User: The target is a lipocalin family protein from Fluviicola, and the binder is an antibody Fv made of a VH and a VL. Which part of the target does the Fv meet? Residues are numbered sequentially along each chain.
Target: MKFGFLALLVLITCSCKTKESTPYSSLQNTTWSWVSTTQDSTFYEDTASSSNSQVLTFIDYKNLEWKRNDSVFYTGLFVYHSKVSVLTGTHELIMDLTGIPDGYIIDRLVDTLWLREDIASGSKTYRYLKTN
Starting VH and VL: VH: DVQLQESGPSLVKPSQTLSLTCSVTGDSISKGEWSWIRKFPGNRLEYMGYVYNDGDTNYNPSLKSRISITRDTSKNQYYLDLNSVTTEDTATYYCANLLRDYWGQGTLVTVSA VL: DIVLTQSPATLSVTPGNSVSLSCRASQSVGDELHWYQQKSHESPRLLIKFTMILLSGIPSRFSGSGSGTDFTLSINSVETEDFGMYFCQQTGSSPITFGGGTKLEIK

In silico complex, binder last:
Amino acid sequence: MKFGFLALLVLITCSCKTKESTPYSSLQNTTWSWVSTTQDSTFYEDTASSSNSQVLTFIDYKNLEWKRNDSVFYTGLFVYHSKVSVLTGTHELIMDLTGIPDGYIIDRLVDTLWLREDIASGSKTYRYLKTN
Amino acid sequence: DVQLQESGPSLVKPSQTLSLTCSVTGDSISKGEWSWIRKFPGNRLEYMGYVYNDGDTNYNPSLKSRISITRDTSKNQYYLDLNSVTTEDTATYYCANLLRDYWGQGTLVTVSA
Amino acid sequence: DIVLTQSPATLSVTPGNSVSLSCRASQSVGDELHWYQQKSHESPRLLIKFTMILLSGIPSRFSGSGSGTDFTLSINSVETEDFGMYFCQQTGSSPITFGGGTKLEIK
């Protein structure tokens, strides 16, 4: 049972009723099929295939499930907000996942989802297509 | 310090191919998204398309039959070819990396008989 | 294609006064709406991304608001360096489209 997240939600909502809208709520209730991952300054490329798949599901306004090869890799809370990126040096829309130390810069989020690791070098870019 | 610079002819005749070069210094074009945008008389901007990491391209559907965006990573340059131009293709052409907000200075191309 | 309609086409303002520029989308773009400034003889410059995220180095007198189809760029206490063209851009649906622009000029 994953109901420890409800207690965490109460802590988050204590920051504000005046912060009533989660910014960029267009992700909730969406499912994304992974297409590829590339990495800055390397030849690294990993691409989806019948034996190599990922699915990212934004279950509701705060809960995310990330599957790799049909197995749950991550279940937890997501939040995204504006903060200064270590990668770009300017304000970006950044998604943070509970328990994962580095954030993800969101570059696209409506028809396609593009996520870049917010790290100073060797950043990976994940690209997804919307499936619902 | 990243700089983008467009180069190519300022005058092209109707039915010919418009060919432009973007020269990039201070960053490698082998990574990221490298675009062409044009501004028509009257200040209307049009996104034309991009070339990405592995040479994959994405084009505005309105141009897809006429446009080609290519690159030469050894020269750190990328290119626009727009076929079968008409006077309606007269515009200022920009090379850009929109994710990094890098823009060239723009080059005016006039299509006239 | 998503059509972005900017109004007014021209906005005359005395420095020190505040203004709002409108951008309306023909269908929802979520929050994936961005604002550019272009001064005479310059390239466009990104001011705001994702409706309200102000880029580093952009003065705090600039702000953005809205969602879905209706968006606003606000400039509080316009300064002389703010005159020029302002364009909205959406990246929510392919192809990327721009608005027709608003010219901000001295009254």

Advisor: Lipocalins are typically small beta-barrel proteins. The site here is mostly strand surface, plus a loop running from target Thr22 to Ser26, which includes Pro23 and Tyr24. It mixes greasy and aromatic residues (Tyr24, Leu93, Leu109, Val110, Trp114) with charged ones (Glu92, Asp107, Arg108, Arg116, Arg127). Nothing here was measured in a binding experiment: structures and effects alike are a prediction model's output.

In the starting model, VL Phe50 lies against target Tyr24, Leu93 and Leu109, VL Lys49 pairs with target Glu92, and VL Glu32 reaches target Arg108. On the other chain, VH Glu33 sits against target Trp114 and VH Tyr52 against target Arg127.

User: Take a candidate with two VH mutations, Asn53 to Ser and Asn58 to Asp. What happens?

Advisor: In the parent, VH Asn53 only grazes target Thr38, and VH Asn58 has no lasting contact. Predicted binding is much reduced, so the parent stays. The model finds no dependable placement for either new residue. With so little contact to lose, the contacts don't explain the size of the drop.

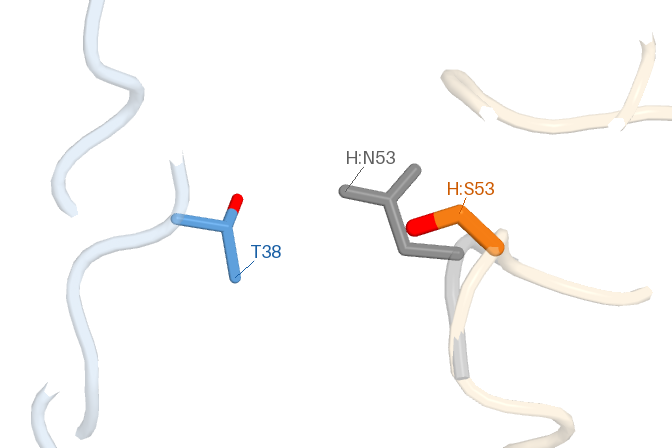
VH Asn53 to Ser laid onto the parent's pose, with the old side chain in gray, the new one in orange and target Thr38 in blue. In every panel, a dashed line is a polar contact in that particular model; the text counts only contacts that most of the models share.

User: And VH Leu99 to Phe with VL Leu55 to Ala?

Advisor: VH Leu99 rests against target Asp107, while VL Leu55 lightly meets target Thr90 and His91. This candidate underperforms the parent in silico, and the parent is kept. Neither new side chain is placed reliably. One is bulkier and the other smaller than leucine, so a poorer fit is possible at either position.

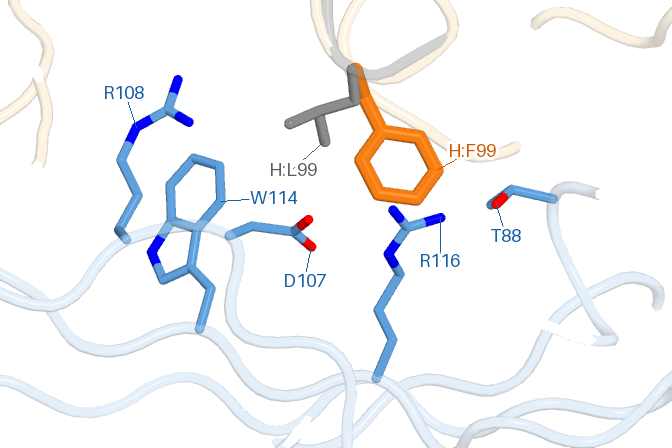
VH Leu99 to Phe laid onto the parent's pose, near target Thr88, Asp107, Arg108, Trp114 and Arg116.

User: What about two VL mutations, Thr91 to Glu and Gly92 to Ala?

Advisor: VL Thr91 sits against target Arg108, and VL Gly92 just reaches target Val110 and Asp111. The pair is predicted to bind far worse, so the parent is unchanged. Glutamate beside an arginine looks attractive on charge alone, yet the model gives no trustworthy pose, and the contacts don't say why.

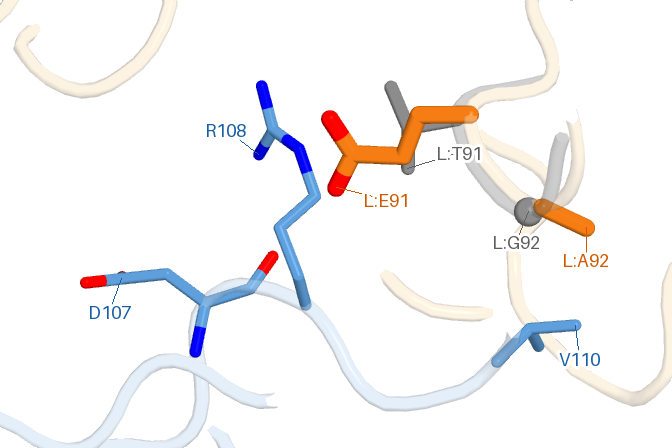
VL Thr91 to Glu and Gly92 to Ala laid onto the parent's pose, with target Asp107, Arg108 and Val110.

User: Next, VL Glu32 to Asp with VL Met52 to Leu?

Advisor: VL Glu32 lies along target Arg108 and Val110, its side chain hydrogen-bonding to the backbone of target Leu109 and Val110. VL Met52 has slight contact with target Tyr24. The candidate outperforms the parent in silico and becomes the new parent. VL Asp32 now forms a salt bridge with target Arg108 and hydrogen bonds to target Tyr24 and Ser26; VL Leu52 settles on target Pro23. The shorter acid probably suits this polar, positively charged corner, though the two mutations aren't separated.

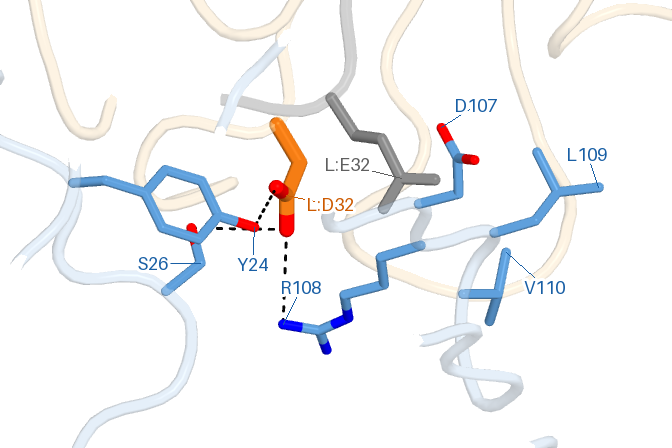
VL Glu32 to Asp, with target Tyr24, Ser26, Asp107, Arg108, Leu109 and Val110.

User: From that parent, VH Tyr50 to Ile and VL Asp32 to Ser?

Advisor: VH Tyr50 packs against target Leu109 and hydrogen-bonds to target Thr112; VL Asp32 has the contacts just described. The double mutant is much less likely to bind, by the model, and the parent holds. Neither replacement has a reliable pose. Isoleucine lacks tyrosine's hydroxyl and serine lacks aspartate's charge, so either loss may matter.

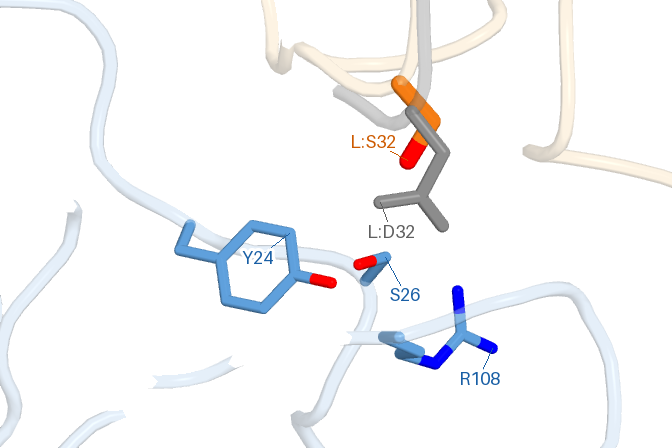
VL Asp32 to Ser, with target Tyr24, Ser26 and Arg108.

User: VL Leu54 to Val together with VL Thr91 to Glu?

Advisor: VL Leu54 makes only slight contact with target His91. VL Thr91 now packs on target Leu109 and pairs backbone to backbone with target Val110. Predicted binding is strongly reduced; the parent remains. VL Glu91 still lies on target Leu109, but the backbone pairing is gone, the whole pose moves, and VH Glu33 ends up near target Asp111, a like charge. A charged side chain is probably a poor match for Leu109.

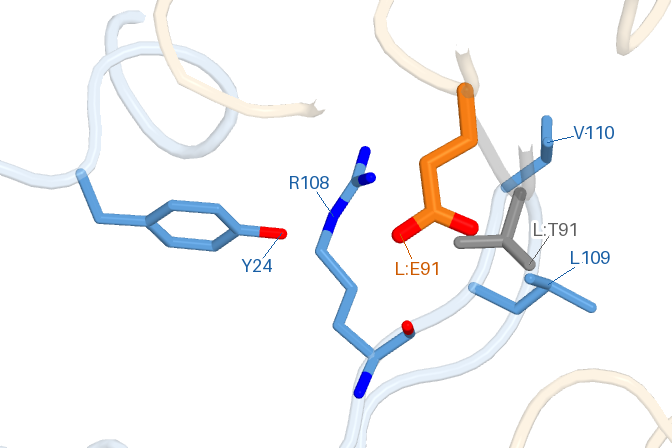
VL Thr91 to Glu, with target Tyr24, Arg108, Leu109 and Val110.

User: VH Arg100 to Trp and VL Leu55 to Phe?

Advisor: VH Arg100 sits near target Arg116, positive beside positive, and VL Leu55 only skims target Thr90. The candidate is predicted to bind worse than the parent, which carries on. VH Trp100 gains contact with target Trp114, while VL Phe55 still merely skims Thr90. Removing a like charge and adding aromatic contact sounds helpful, so the contacts leave this result unexplained.

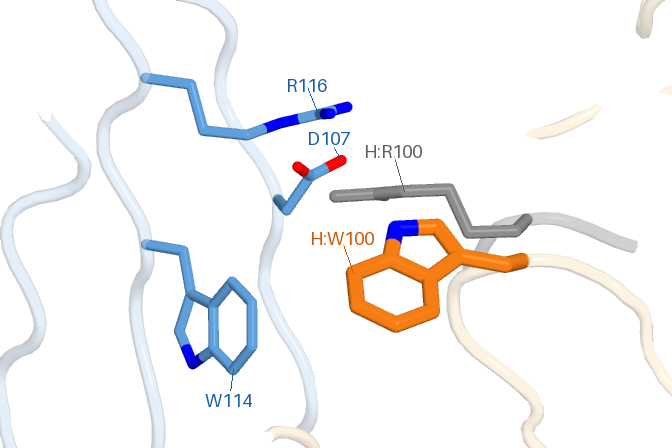
VH Arg100 to Trp, with target Asp107, Trp114 and Arg116.

User: VL Leu54 to Met with VL Ser94 to Pro?

Advisor: VL Leu54 lightly touches target His91, and VL Ser94 does the same with target Val110. Predicted binding falls a long way, and the parent is retained. VL Pro94 actually gains packing on target Val110, and VL Met54 behaves much like the leucine. Some VH hydrogen bonds disappear, but the contacts give no clear cause.

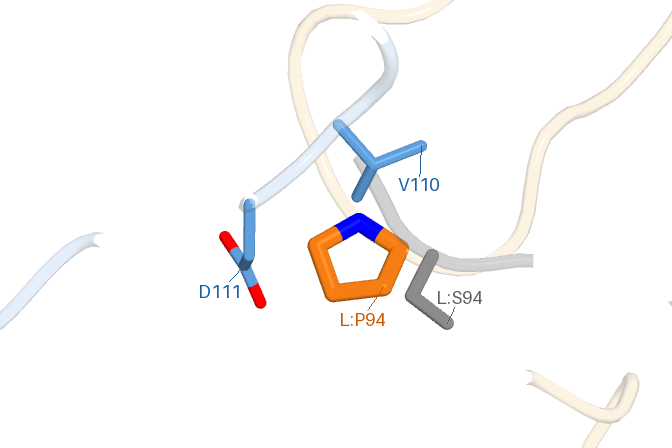
VL Ser94 to Pro, with target Val110 and Asp111.

User: VH Tyr50 to Ser and VL Thr91 to Ala?

Advisor: VH Tyr50 holds target Leu109 and Thr112; VL Thr91 holds target Leu109 and pairs with the backbone of target Val110. This one underperforms by a wide margin in silico, leaving the parent in place. Neither new residue is confidently positioned. Serine is too small to replace tyrosine's ring, a likely part of the problem, but alanine's share is unknown.

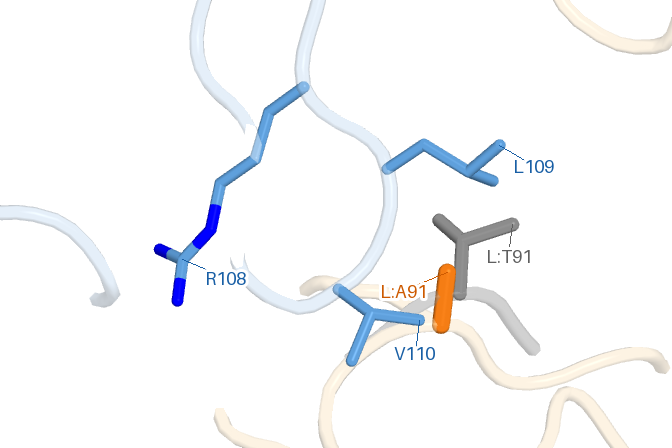
VL Thr91 to Ala, with target Arg108, Leu109 and Val110.

User: VH Leu98 to Pro alongside VL Leu55 to Met?

Advisor: VH Leu98 has no lasting target contact, and VL Leu55 only brushes target Thr90. Predicted binding is improved, and this candidate becomes the parent. The new residues touch the target no more than the old ones did. Elsewhere, VH Tyr52 packs on target Thr112 and VL Asp32 on target Tyr24, while three VH hydrogen bonds are lost, including Tyr50 to target Thr112. The contacts don't settle why it gains.

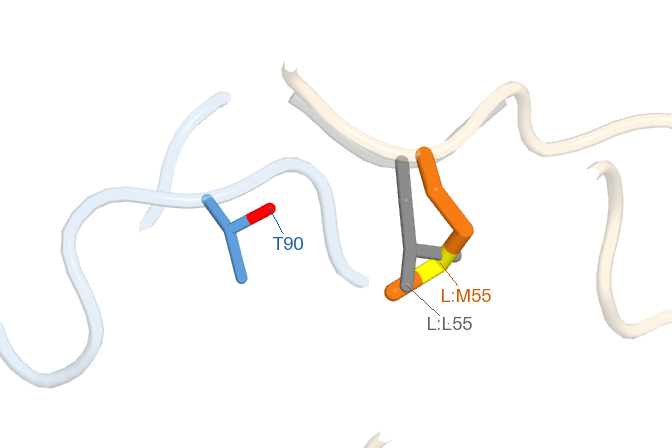
VL Leu55 to Met, with target Thr90.

User: From here, VH Tyr50 to Leu and VH Arg100 to Asp?

Advisor: VH Tyr50 still packs on target Leu109, and VH Arg100 still faces target Arg116. The candidate is predicted to bind much worse, so the parent stands. Neither new side chain gets a dependable pose. Leucine stays greasy but loses the aromatic ring and hydroxyl, which may be costly; aspartate's opposite charge near Arg116 brings no visible rescue.

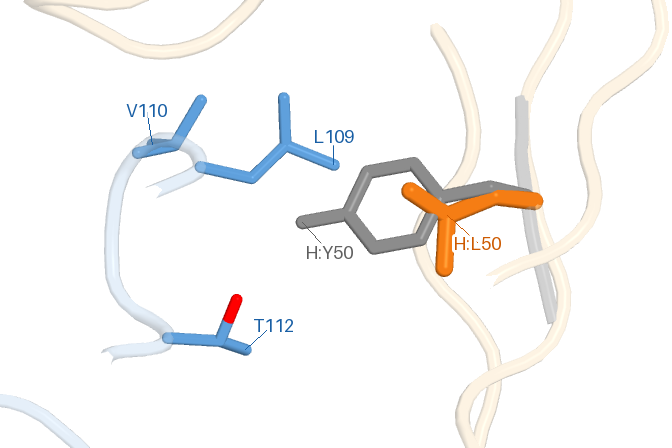
VH Tyr50 to Leu laid onto the parent's pose, with target Leu109, Val110 and Thr112.

User: VL Phe50 to Val with VL Thr91 to Asp?

Advisor: VL Phe50 packs on target Tyr24 and Leu93, and VL Thr91 keeps its contacts with target Leu109 and Val110. By the model, binding is far less likely, and the parent is not replaced. Both positions lose a reliable pose. Valine offers less surface than phenylalanine, and aspartate puts a charge beside Leu109; either could contribute.

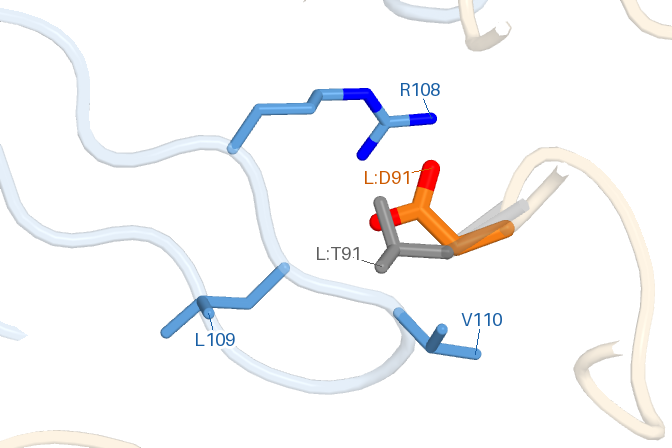
VL Thr91 to Asp, with target Arg108, Leu109 and Val110.

User: VH Tyr50 to Ile and VL Phe50 to Leu?

Advisor: These are the two aromatic residues on target Leu109 and on target Tyr24 and Leu93, respectively. Predicted binding is heavily reduced, and the parent stays. VH Ile50 hardly meets Leu109, VL Leu50 keeps Tyr24 but not Leu93, and the pose shifts. A new salt bridge from VH Asp54 to target Arg127 doesn't compensate. Losing aromatic surface at both positions is the likely reason.

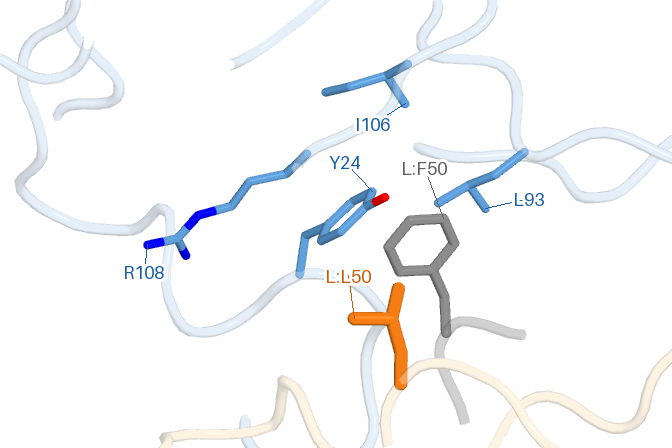
VL Phe50 to Leu, with target Tyr24, Leu93, Ile106 and Arg108.

User: VL Val29 to Leu and VL Asp31 to Phe?

Advisor: VL Val29 barely meets target Ser26. VL Asp31 packs on target Tyr24 and hydrogen-bonds to target Ser25 and Ser26. The candidate is predicted to bind far worse; the parent is kept. VL Phe31 finds no steady contact, VL Leu29 only grazes target Val110, and the pose moves. Phenylalanine can't replace aspartate's polar contacts, which probably hurts.

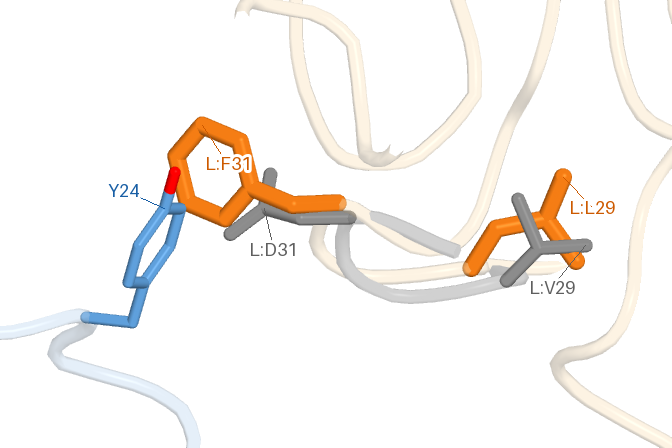
VL Asp31 to Phe and Val29 to Leu, with the old binder laid onto the new pose and target Tyr24 shown.

User: VH Gly32 to Leu and VH Tyr52 to Ala?

Advisor: VH Gly32 slightly touches target Trp114, and VH Tyr52 packs on target Thr112. The candidate outperforms its parent in silico and takes its place. VH Ala52 now lies against target Arg127, and VH Leu32 just reaches target Arg116. VH Lys31 also gains packing on target Asp40 and a hydrogen bond from its backbone to Arg116. These gains may help, but they don't show which mutation matters.

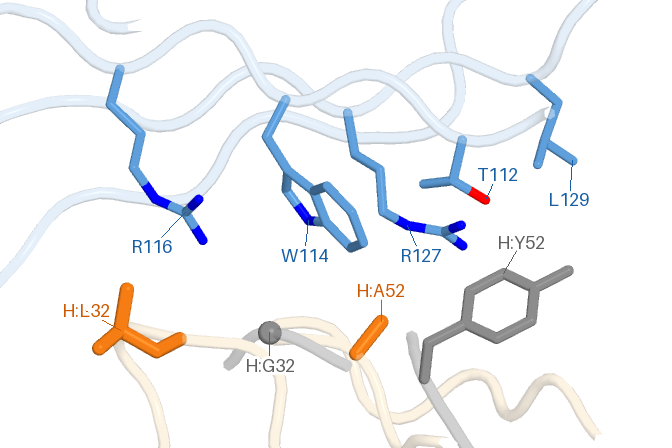
VH Tyr52 to Ala and Gly32 to Leu, with target Thr112, Trp114, Arg116, Arg127 and Leu129.

User: Which design is best overall?

Advisor: That last one, predicted to bind far better than the start. It carries VH Gly32 to Leu, Tyr52 to Ala and Leu98 to Pro, plus VL Glu32 to Asp, Met52 to Leu and Leu55 to Met.
Final VH and VL: VH: DVQLQESGPSLVKPSQTLSLTCSVTGDSISKLEWSWIRKFPGNRLEYMGYVANDGDTNYNPSLKSRISITRDTSKNQYYLDLNSVTTEDTATYYCANPLRDYWGQGTLVTVSA VL: DIVLTQSPATLSVTPGNSVSLSCRASQSVGDDLHWYQQKSHESPRLLIKFTLILMSGIPSRFSGSGSGTDFTLSINSVETEDFGMYFCQQTGSSPITFGGGTKLEIK

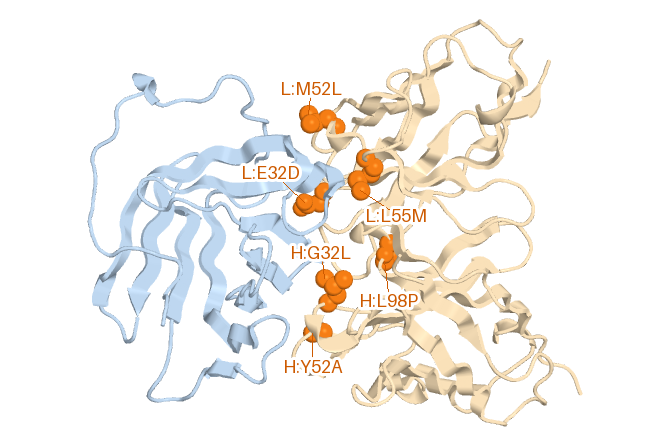
The whole final complex, with the target in pale blue, the binder in pale orange and the side chains that differ from the start as orange spheres.

User: So what does this target want from a binder?

Advisor: The predictions favor aromatic side chains at two positions: VH Tyr50, against target Leu109 and Trp114, and VL Phe50, against target Tyr24 and Leu93. Every smaller replacement tried there sits in a candidate that falls far behind, though always with a second mutation.

They also favor acids at VL 31 and 32, facing target Tyr24, Ser25, Ser26 and Arg108. Aspartate at 32 arrives with a gain, and serine there with a large loss. In the final model, VH Asp54 and Asp56 pair with target Arg127, VH Glu33 with target Arg116, VH Arg100 with target Asp107, and VL Lys49 with target Glu92, so matching opposite charges looks worth preserving.

VL 91 seems best left as a small, uncharged threonine: glutamate, aspartate and alanine all accompany large predicted losses. At VH 52, small alanine is acceptable in the best design. The reasons for the gains involving VH Pro98 and VL Met55 remain open, and since mutations came in pairs, each single effect still needs testing alone.